# Tuning a minibinder against a bacterial pathogenicity locus protein

The target is a bacterial protein annotated as "Pathogenicity locus", possibly a single domain of it.

Target sequence: MTERAEPPRSPRKRGAPDPLQTLPSVGPSLAADLRLLGVRTPEDLRGQDPQDLYDRLCALTGTRQDRCVLYCFRCAVHAASVPNPTPEEQLWWNWKDPLPPKRRSPGRVTRS

The starting minibinder, 75 residues long: PFDWRALESEDPAFAAAPPEMAEELLDALRRSGVSEEDVERARRIFERRRDRYGPPPPSGEAFSRLYRRFREIVQ

Co-folded model of the target and the binder:
């Protein structure tokens, strides 16, 4: 934890993409918050409870976060935990309920 | 007439408009008589939400759904 004294700047002229922002529901601001929670890579989300992440973020910031953040955490944890999320599962606004969104048409992994 | 509460807290689909779609939506607000101050407030909401949640995946169906929802609020 010795590098907390320096706010990270873009390290070089080569912009390395943030691995957290490869997740479907994570923009730059939410990625920074995930780092405050100790999540640095998508693999760190596997096994995490989206509600616990939300509650910890609220506690850490001292403010109640928008409910949309919880939906984004549900979407991101799922995307990090399953090998091939469906297109519907990658739209964070479909995660108002904890269950994965229902598919809109019969589609199979083998092109069906 | 313009319902800020609906835009700020309603359907998360409004939260991640791509930049080109956001500009089209803001132009539609201007044509509907929304003040420039309110258009600028809507711009900042779109920008904050895109910065937080990222852009939606590219999809013509998602774009059409979002545009239709937005028109319902404006009209």
């Amino acid at each position: 934890m010795t590098e907390r004294a320096e706010p990270p700047r873009s390290p070089r002229k080569r912009g390395a993409p943030d691995p957290l922002q490869t997740l479907p529901s994570v923009g730059p601001s939410l990625a920074a918050d995930l780092r405050l929670l100790g999540v640095r890579t998508p693999e760190d989300l596997r096994g995490q409870d989206p509600q616990d992440l939300y509650d910890r973020l609220c506690a850490l910031t001292g403010t109640r976060q928008d409910r949309c953040v919880l939906y984004c955490f549900r979407c991101a944890v799922h995307a990090a935990s399953v090998p091939n999320p469906t297109p519907e599962e990658q739209l964070w606004w479909n995660w108002k309920d904890p269950l994965p969104p229902k598919r809109r048409s019969p589609g199979r992994v083998t092109r069906s | 007439p313009f319902d800020w509460r609906a835009l700020e807290s309603e359907d998360p689909a409004f939260a991640a408009a791509p930049p080109e779609m956001a500009e089209e939506l803001l132009d539609a607000l201007r044509r509907s008589g929304v003040s420039e101050e309110d258009v600028e407030r809507a711009r900042r909401i779109f920008e904050r939400r895109r910065d937080r949640y990222g852009p939606p995946p590219p999809s013509g169906e998602a774009f059409s759904r979002l545009y239709r929802r937005f028109r319902e609020i404006v009209q």

All structures and binding effects here come from computer prediction, with nothing measured at the bench.

The binder's third helix sets D51, R52 and Y53 against the target around G27–D33 and Q65–C72. Binder loop residues P12, A13, A15, P56 and P57 gather around target W92, W93 and their neighbors, while binder E61 pairs with target R104. Each mutant is compared with the baseline, the best design so far.

Mutant 1. What happens with A16T and R52Q? Loop residue A16 grazes target W92. R52 hydrogen-bonds to target G27, S29 and Q65, rests against S29 and L30, and forms a salt bridge with D33. Result: the pair is predicted to weaken binding sharply, and the model finds no reliable placement. Glutamine is shorter than arginine and uncharged, so losing the D33 pairing is a plausible cause.

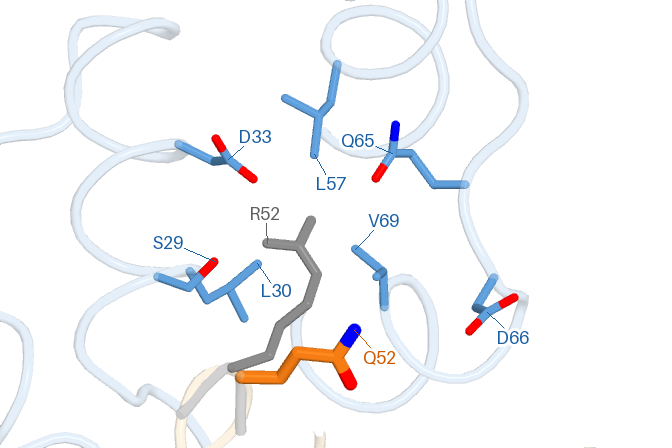
R52Q laid onto the baseline pose near target S29, D33 and Q65, with the old side chain gray, the new one orange and target residues blue. Only one of the repeated predictions is pictured each time, with dashes for its possible hydrogen bonds; the discussion ignores those that don't recur across predictions.

Mutant 2. How do R52V and P57K fare? R52 has its polar network, and loop residue P57 leans on target L91. Result: the mutant is predicted to bind far more weakly, with an uncertain pose. Valine cannot make arginine's side-chain bonds, and lysine puts a flexible, charged group beside a leucine; either could be responsible.

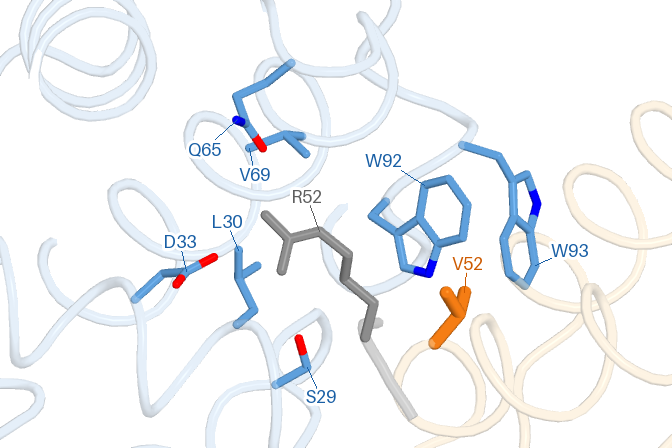
R52V laid onto the baseline pose near target S29, L30 and D33.

Mutant 3. What about D51S with P56D? D51 makes a backbone hydrogen bond with target S29, and loop residue P56 lies against target W93. Result: the calculation disfavors the pair and leaves the docking unresolved. Serine can make the same backbone bond, so suspicion leans toward the loss of proline's ring beside the tryptophan.

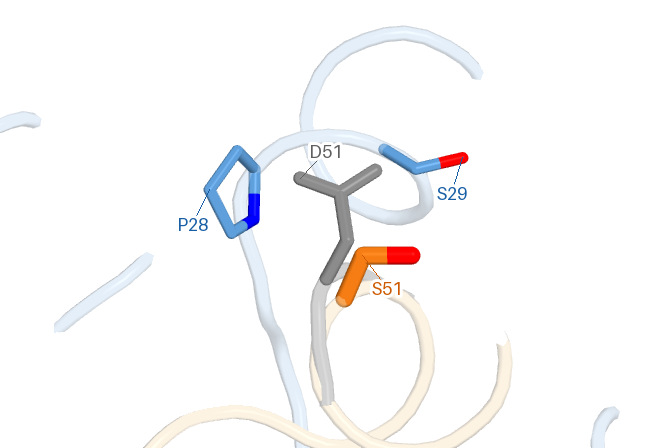
D51S laid onto the baseline pose beside target P28 and S29.

Mutant 4. What do G54N and E61D do? G54, just past helix 3, brushes target V26 and G27; E61, in helix 4, pairs with target R104. Result: these replacements are predicted to diminish binding, and no dependable pose emerges. A side chain at 54 may crowd the target loop or restrict the binder's turn, while aspartate keeps the charge at 61 with less reach.

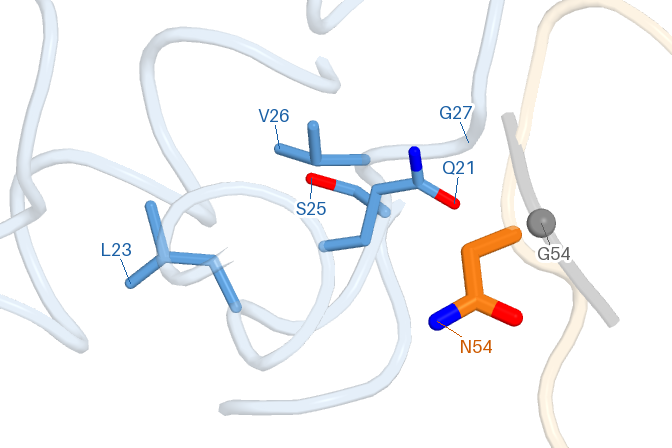
G54N near target S25, V26 and G27.

Mutant 5. How does the binder respond to A16L and R52I? A16 sits at the edge of target W92, and R52 reaches target D33 and Q65. Result: by the model, this mutant is much less likely to bind and has no clear placement. Isoleucine might suit target L30, but probably cannot stand in for arginine's charge and hydrogen bonds.

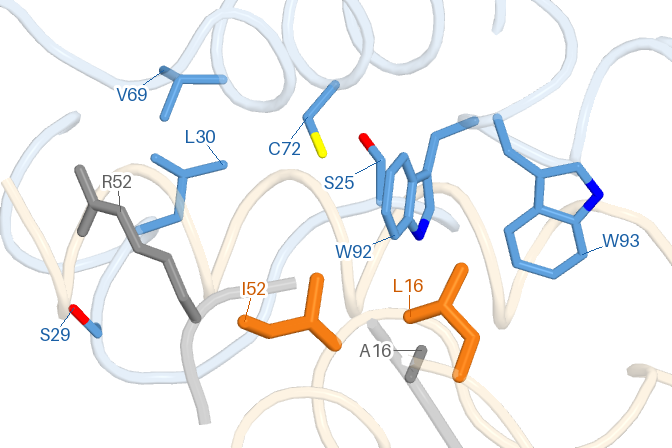
R52I and A16L laid onto the baseline pose near target S29, L30 and W92.

Mutant 6. What follows from P12L and E61G? Loop residue P12 nestles among target C68, Y71, W92 and W93, and E61 bridges to target R104. Result: predicted binding is essentially unchanged, and the baseline stays. Neither new residue keeps a lasting contact, which suggests that the P12 packing and the R104 salt bridge are dispensable.

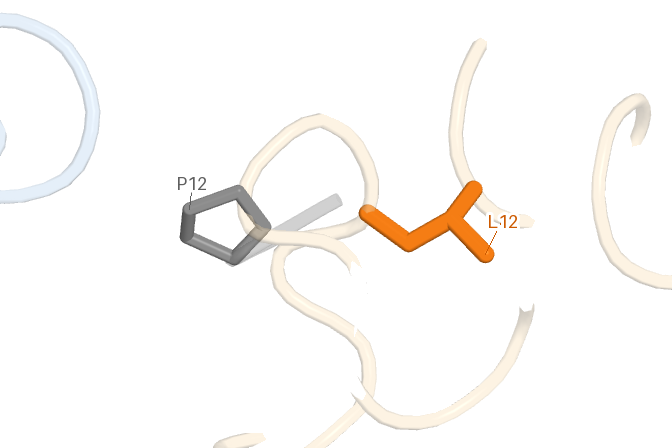
P12L with the old binder laid onto the new pose, and no target residue near enough to draw.

Mutant 7. What is the effect of G54A and P56G? G54 skims target V26 and G27, and P56 meets target W93. Result: binding is predicted to weaken, and the pose becomes doubtful. The pair restricts the backbone at 54 and frees it at 56, perhaps reshaping the loop while removing a surface for W93.

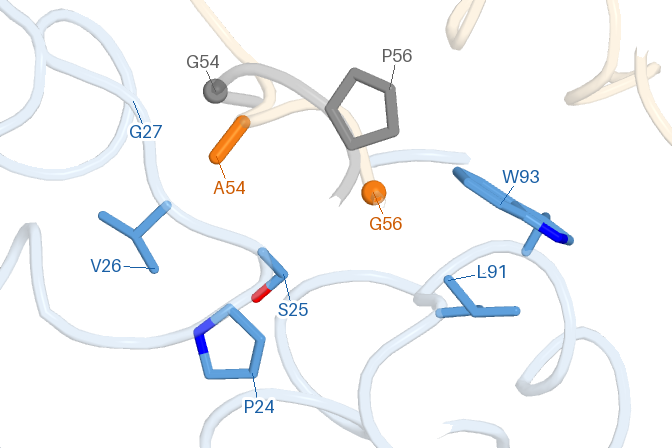
G54A and P56G near target V26, G27 and W93.

Mutant 8. What if R52Q comes with Y53I? Next to R52 and its polar partners, Y53 packs against target C68, V69, C72 and W92. Result: the mutant is predicted to bind more weakly, without a trustworthy pose. Isoleucine probably covers that nonpolar patch less well than a flat ring. The drop is smaller than in mutant 1, which shares R52Q, and the contacts do not say why.

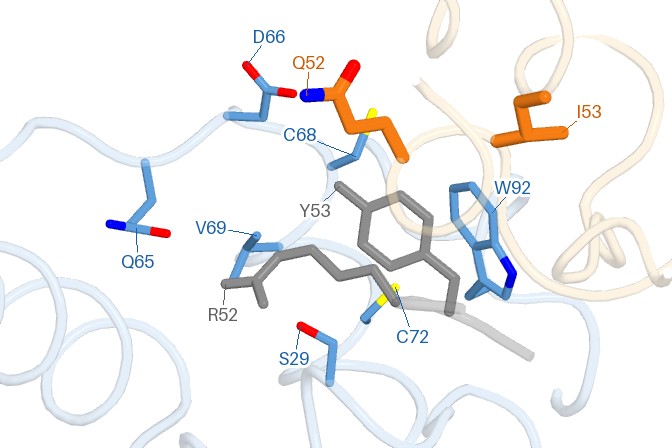
R52Q and Y53I laid onto the baseline pose near target S29, Q65, C68 and C72.

Mutant 9. Where do G54Y and E61Q lead? G54 passes close to target V26 and G27, and E61 offers its charge to target R104. Result: the pair is disfavored by the calculation, which cannot settle on a placement. Mutant 6 tolerates losing that charge, so the tyrosine at 54 is the likelier problem.

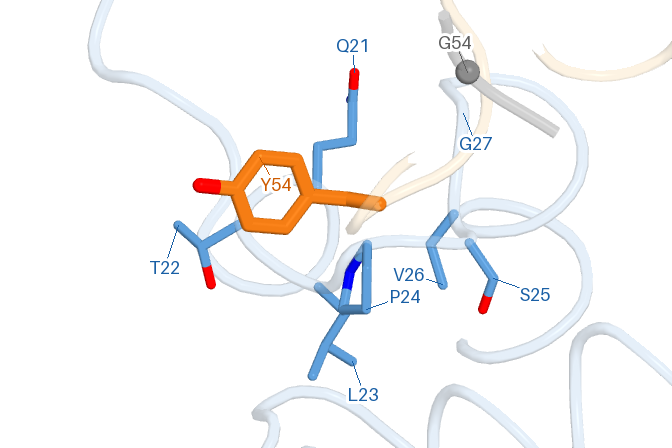
G54Y laid onto the baseline pose beside target Q21 through G27.

Mutant 10. And G54F with P56A? The original residues touch target V26 and G27 lightly and W93 more fully, respectively. Result: a large loss of binding is predicted, and the pose is unreliable. Small, polar and aromatic side chains at 54 have now all appeared in disfavored mutants, hinting that the turn needs glycine, though each came with a second replacement.

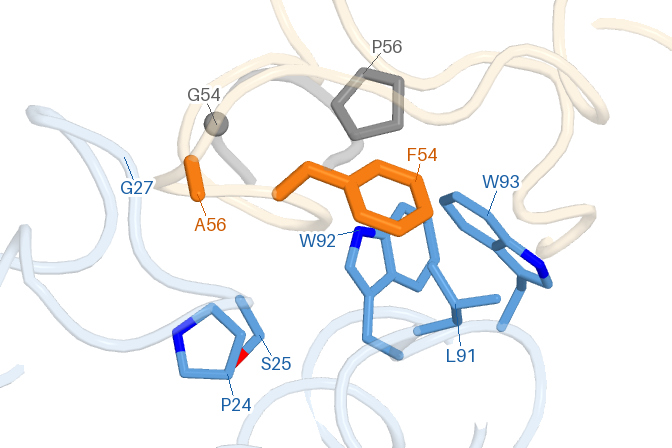
G54F and P56A laid onto the baseline pose near target S25, G27 and W93.

Mutant 11. What comes of P57V and E61M? P57 contacts target L91, and E61 contacts target R104. Result: the model rates this mutant less likely to bind and cannot place it securely. Valine remains nonpolar, so proline's backbone rigidity may be what matters, although methionine could contribute.

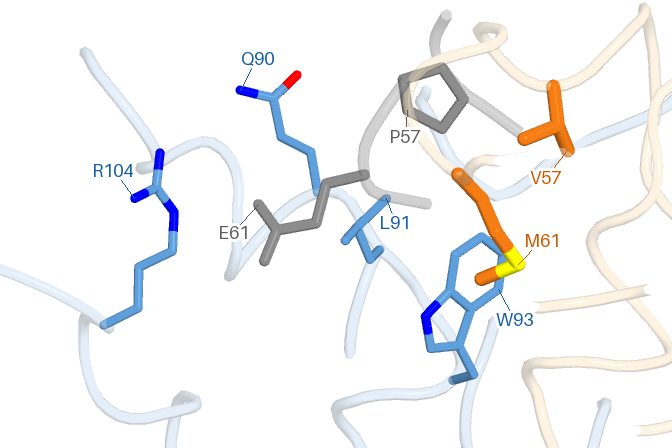
P57V and E61M laid onto the baseline pose near target L91, W93 and R104.

Mutant 12. How does P12L behave alongside A16V? P12 sits among target C68, Y71, W92 and W93, while A16 only skims W92. Result: the calculation shows no real preference, so the baseline is kept. L12 again has no persistent contact, and V16 grazes target W93. Binder E10 now bonds and packs with target Y71, and binder D11 pairs with target K96, possibly offsetting the loss.

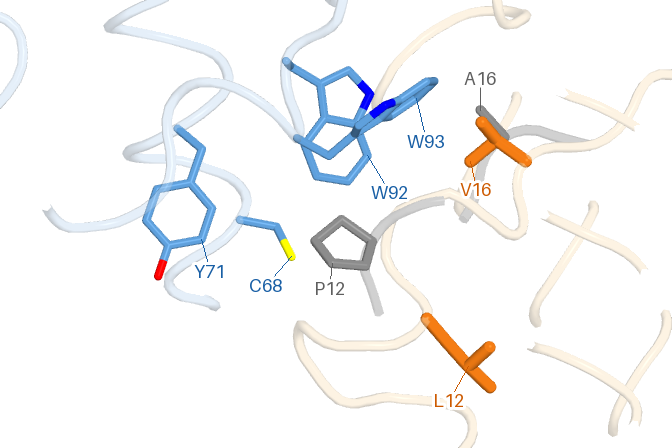
P12L and A16V near target C68, Y71, W92 and W93.

Mutant 13. What do D51T and Y53M bring? D51 bonds through its backbone to target S29, and Y53 covers target C68, V69, C72 and W92. Result: the pair is predicted to diminish binding greatly, leaving the docking uncertain. Flexible methionine may fill the ring's place poorly, and β-branched threonine may unsettle the helix.

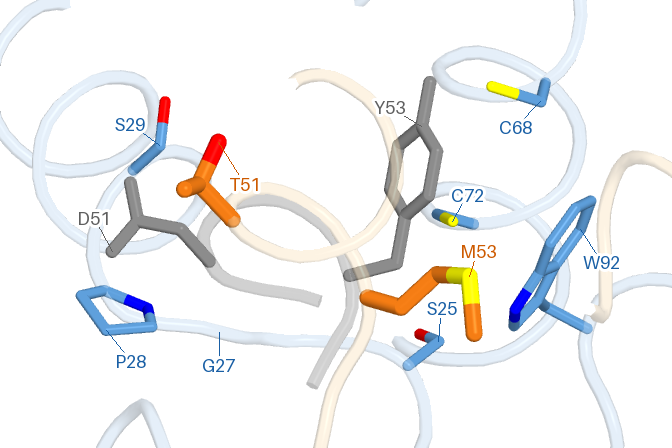
Y53M and D51T near target S29, C68, C72 and W92.

Mutant 14. What happens with P18S and F46L? P18, in a loop, and F46, in helix 3, make no consistent contact with the target. Result: the mutant is predicted to bind more tightly and becomes the baseline. Neither new residue engages the target, but binder E10 gains a hydrogen bond and packing with target Y71, while binder P12 leaves target W92. The benefit is presumably indirect, through the binder's own shape.

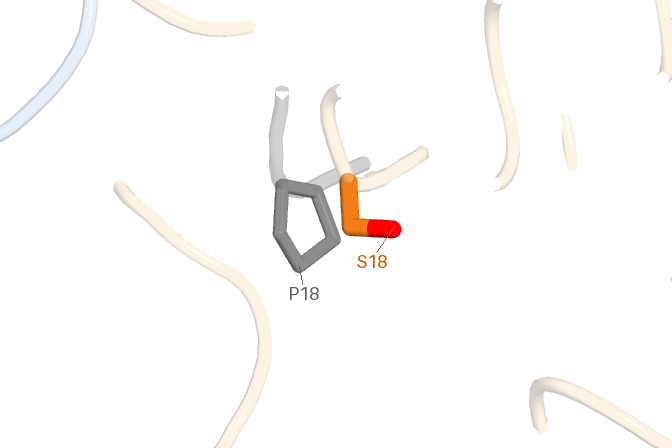
P18S with the old binder laid onto the new pose, and no target residue within drawing range.

Mutant 15. How do F14E and R49A compare with this baseline? Loop residue F14 has no regular target partner, and R49, in helix 3, forms a salt bridge with target D66. Result: the pair is predicted to boost binding, and both are carried forward. The pose shifts, with A49 free of the target and E14 against target W92. Binder D11 packs with target C68 and W92 and pairs with K96, while binder E10 releases target Y71 and binder P12 releases target W93. The reseated loop may outweigh the lost salt bridge, but neither replacement can be credited separately.

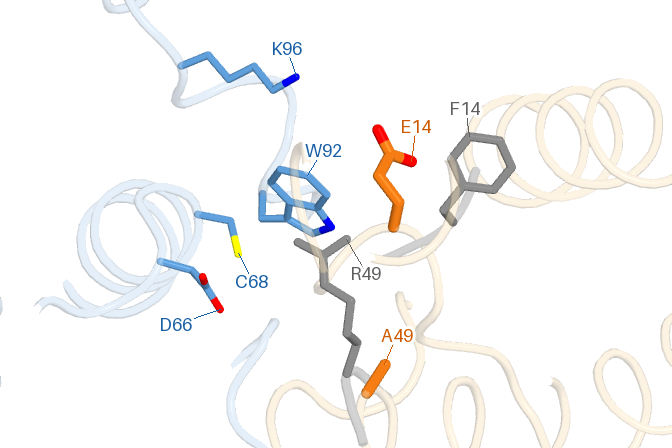
R49A and F14E near target D66, C68, W92 and K96.

Mutant 16. What about E14F with D38N? E14 rests on target W92, and D38, in helix 3, has no stable target contact. Result: the calculation strongly disfavors this mutant and yields no credible pose. Earlier baselines carry F14, so the shifted arrangement may depend on glutamate. Both replacements also remove negative charge, and D38N could share the blame.

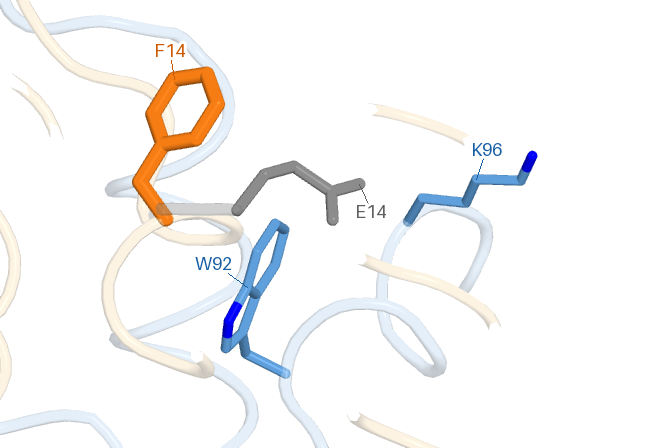
E14F beside target W92 and K96.

Mutant 17. What do P58A and G60E change? Neither loop residue P58 nor G60, in helix 4, holds a contact with the target. Result: the pair is predicted to strengthen binding and is kept. Both positions stay off the interface, so contacts do not explain the gain; glutamate may stabilize the start of helix 4 better than glycine.

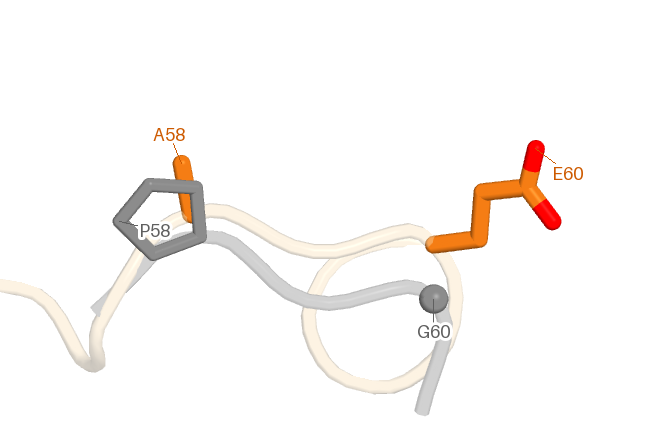
P58A and G60E, with no target residue close enough to show.

Mutant 17 is the best design overall. It carries F14E, P18S, F46L, R49A, P58A and G60E, and is predicted, with a confidently placed interface, to bind far more tightly than the start.

Final sequence: PFDWRALESEDPAEAAASPEMAEELLDALRRSGVSEEDVERARRILERARDRYGPPPASEEAFSRLYRRFREIVQ

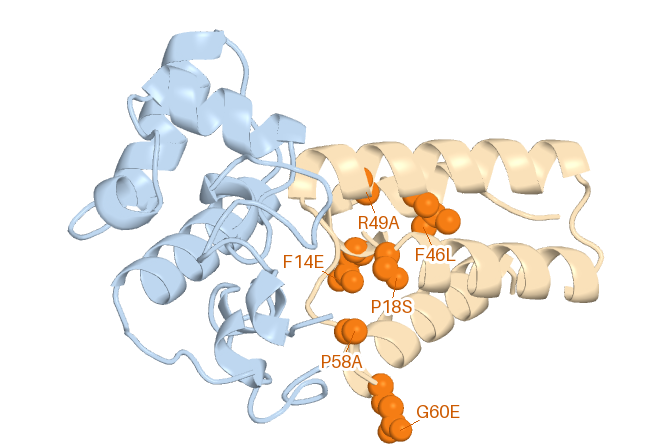
The final complex, target pale blue and binder pale orange, with side chains that differ from the start as orange spheres.

What does this target want? The predictions favor a long, positive side chain at binder position 52, where arginine reaches target S29, Q65 and D33, and an aromatic ring at 53 over target C68, V69 and C72. They favor keeping D51, which bonds to target S29 through its backbone, glycine at 54, and prolines at 56 and 57, which end up against target W93 and Q90.

In the binder's early loop, the favored arrangement has acidic D11 paired with target K96, and D11, A13 and E14 around target W92. Binder E61 and R65 also meet target W93 in the final pose. Binder P12 and the salt bridges to target D66 and R104 appear negotiable.

The predictions argue against shortening or neutralizing R52, removing the ring at 53, adding a side chain at 54, or replacing P56 or P57. Because every replacement came in a pair, these position-by-position preferences remain inferences.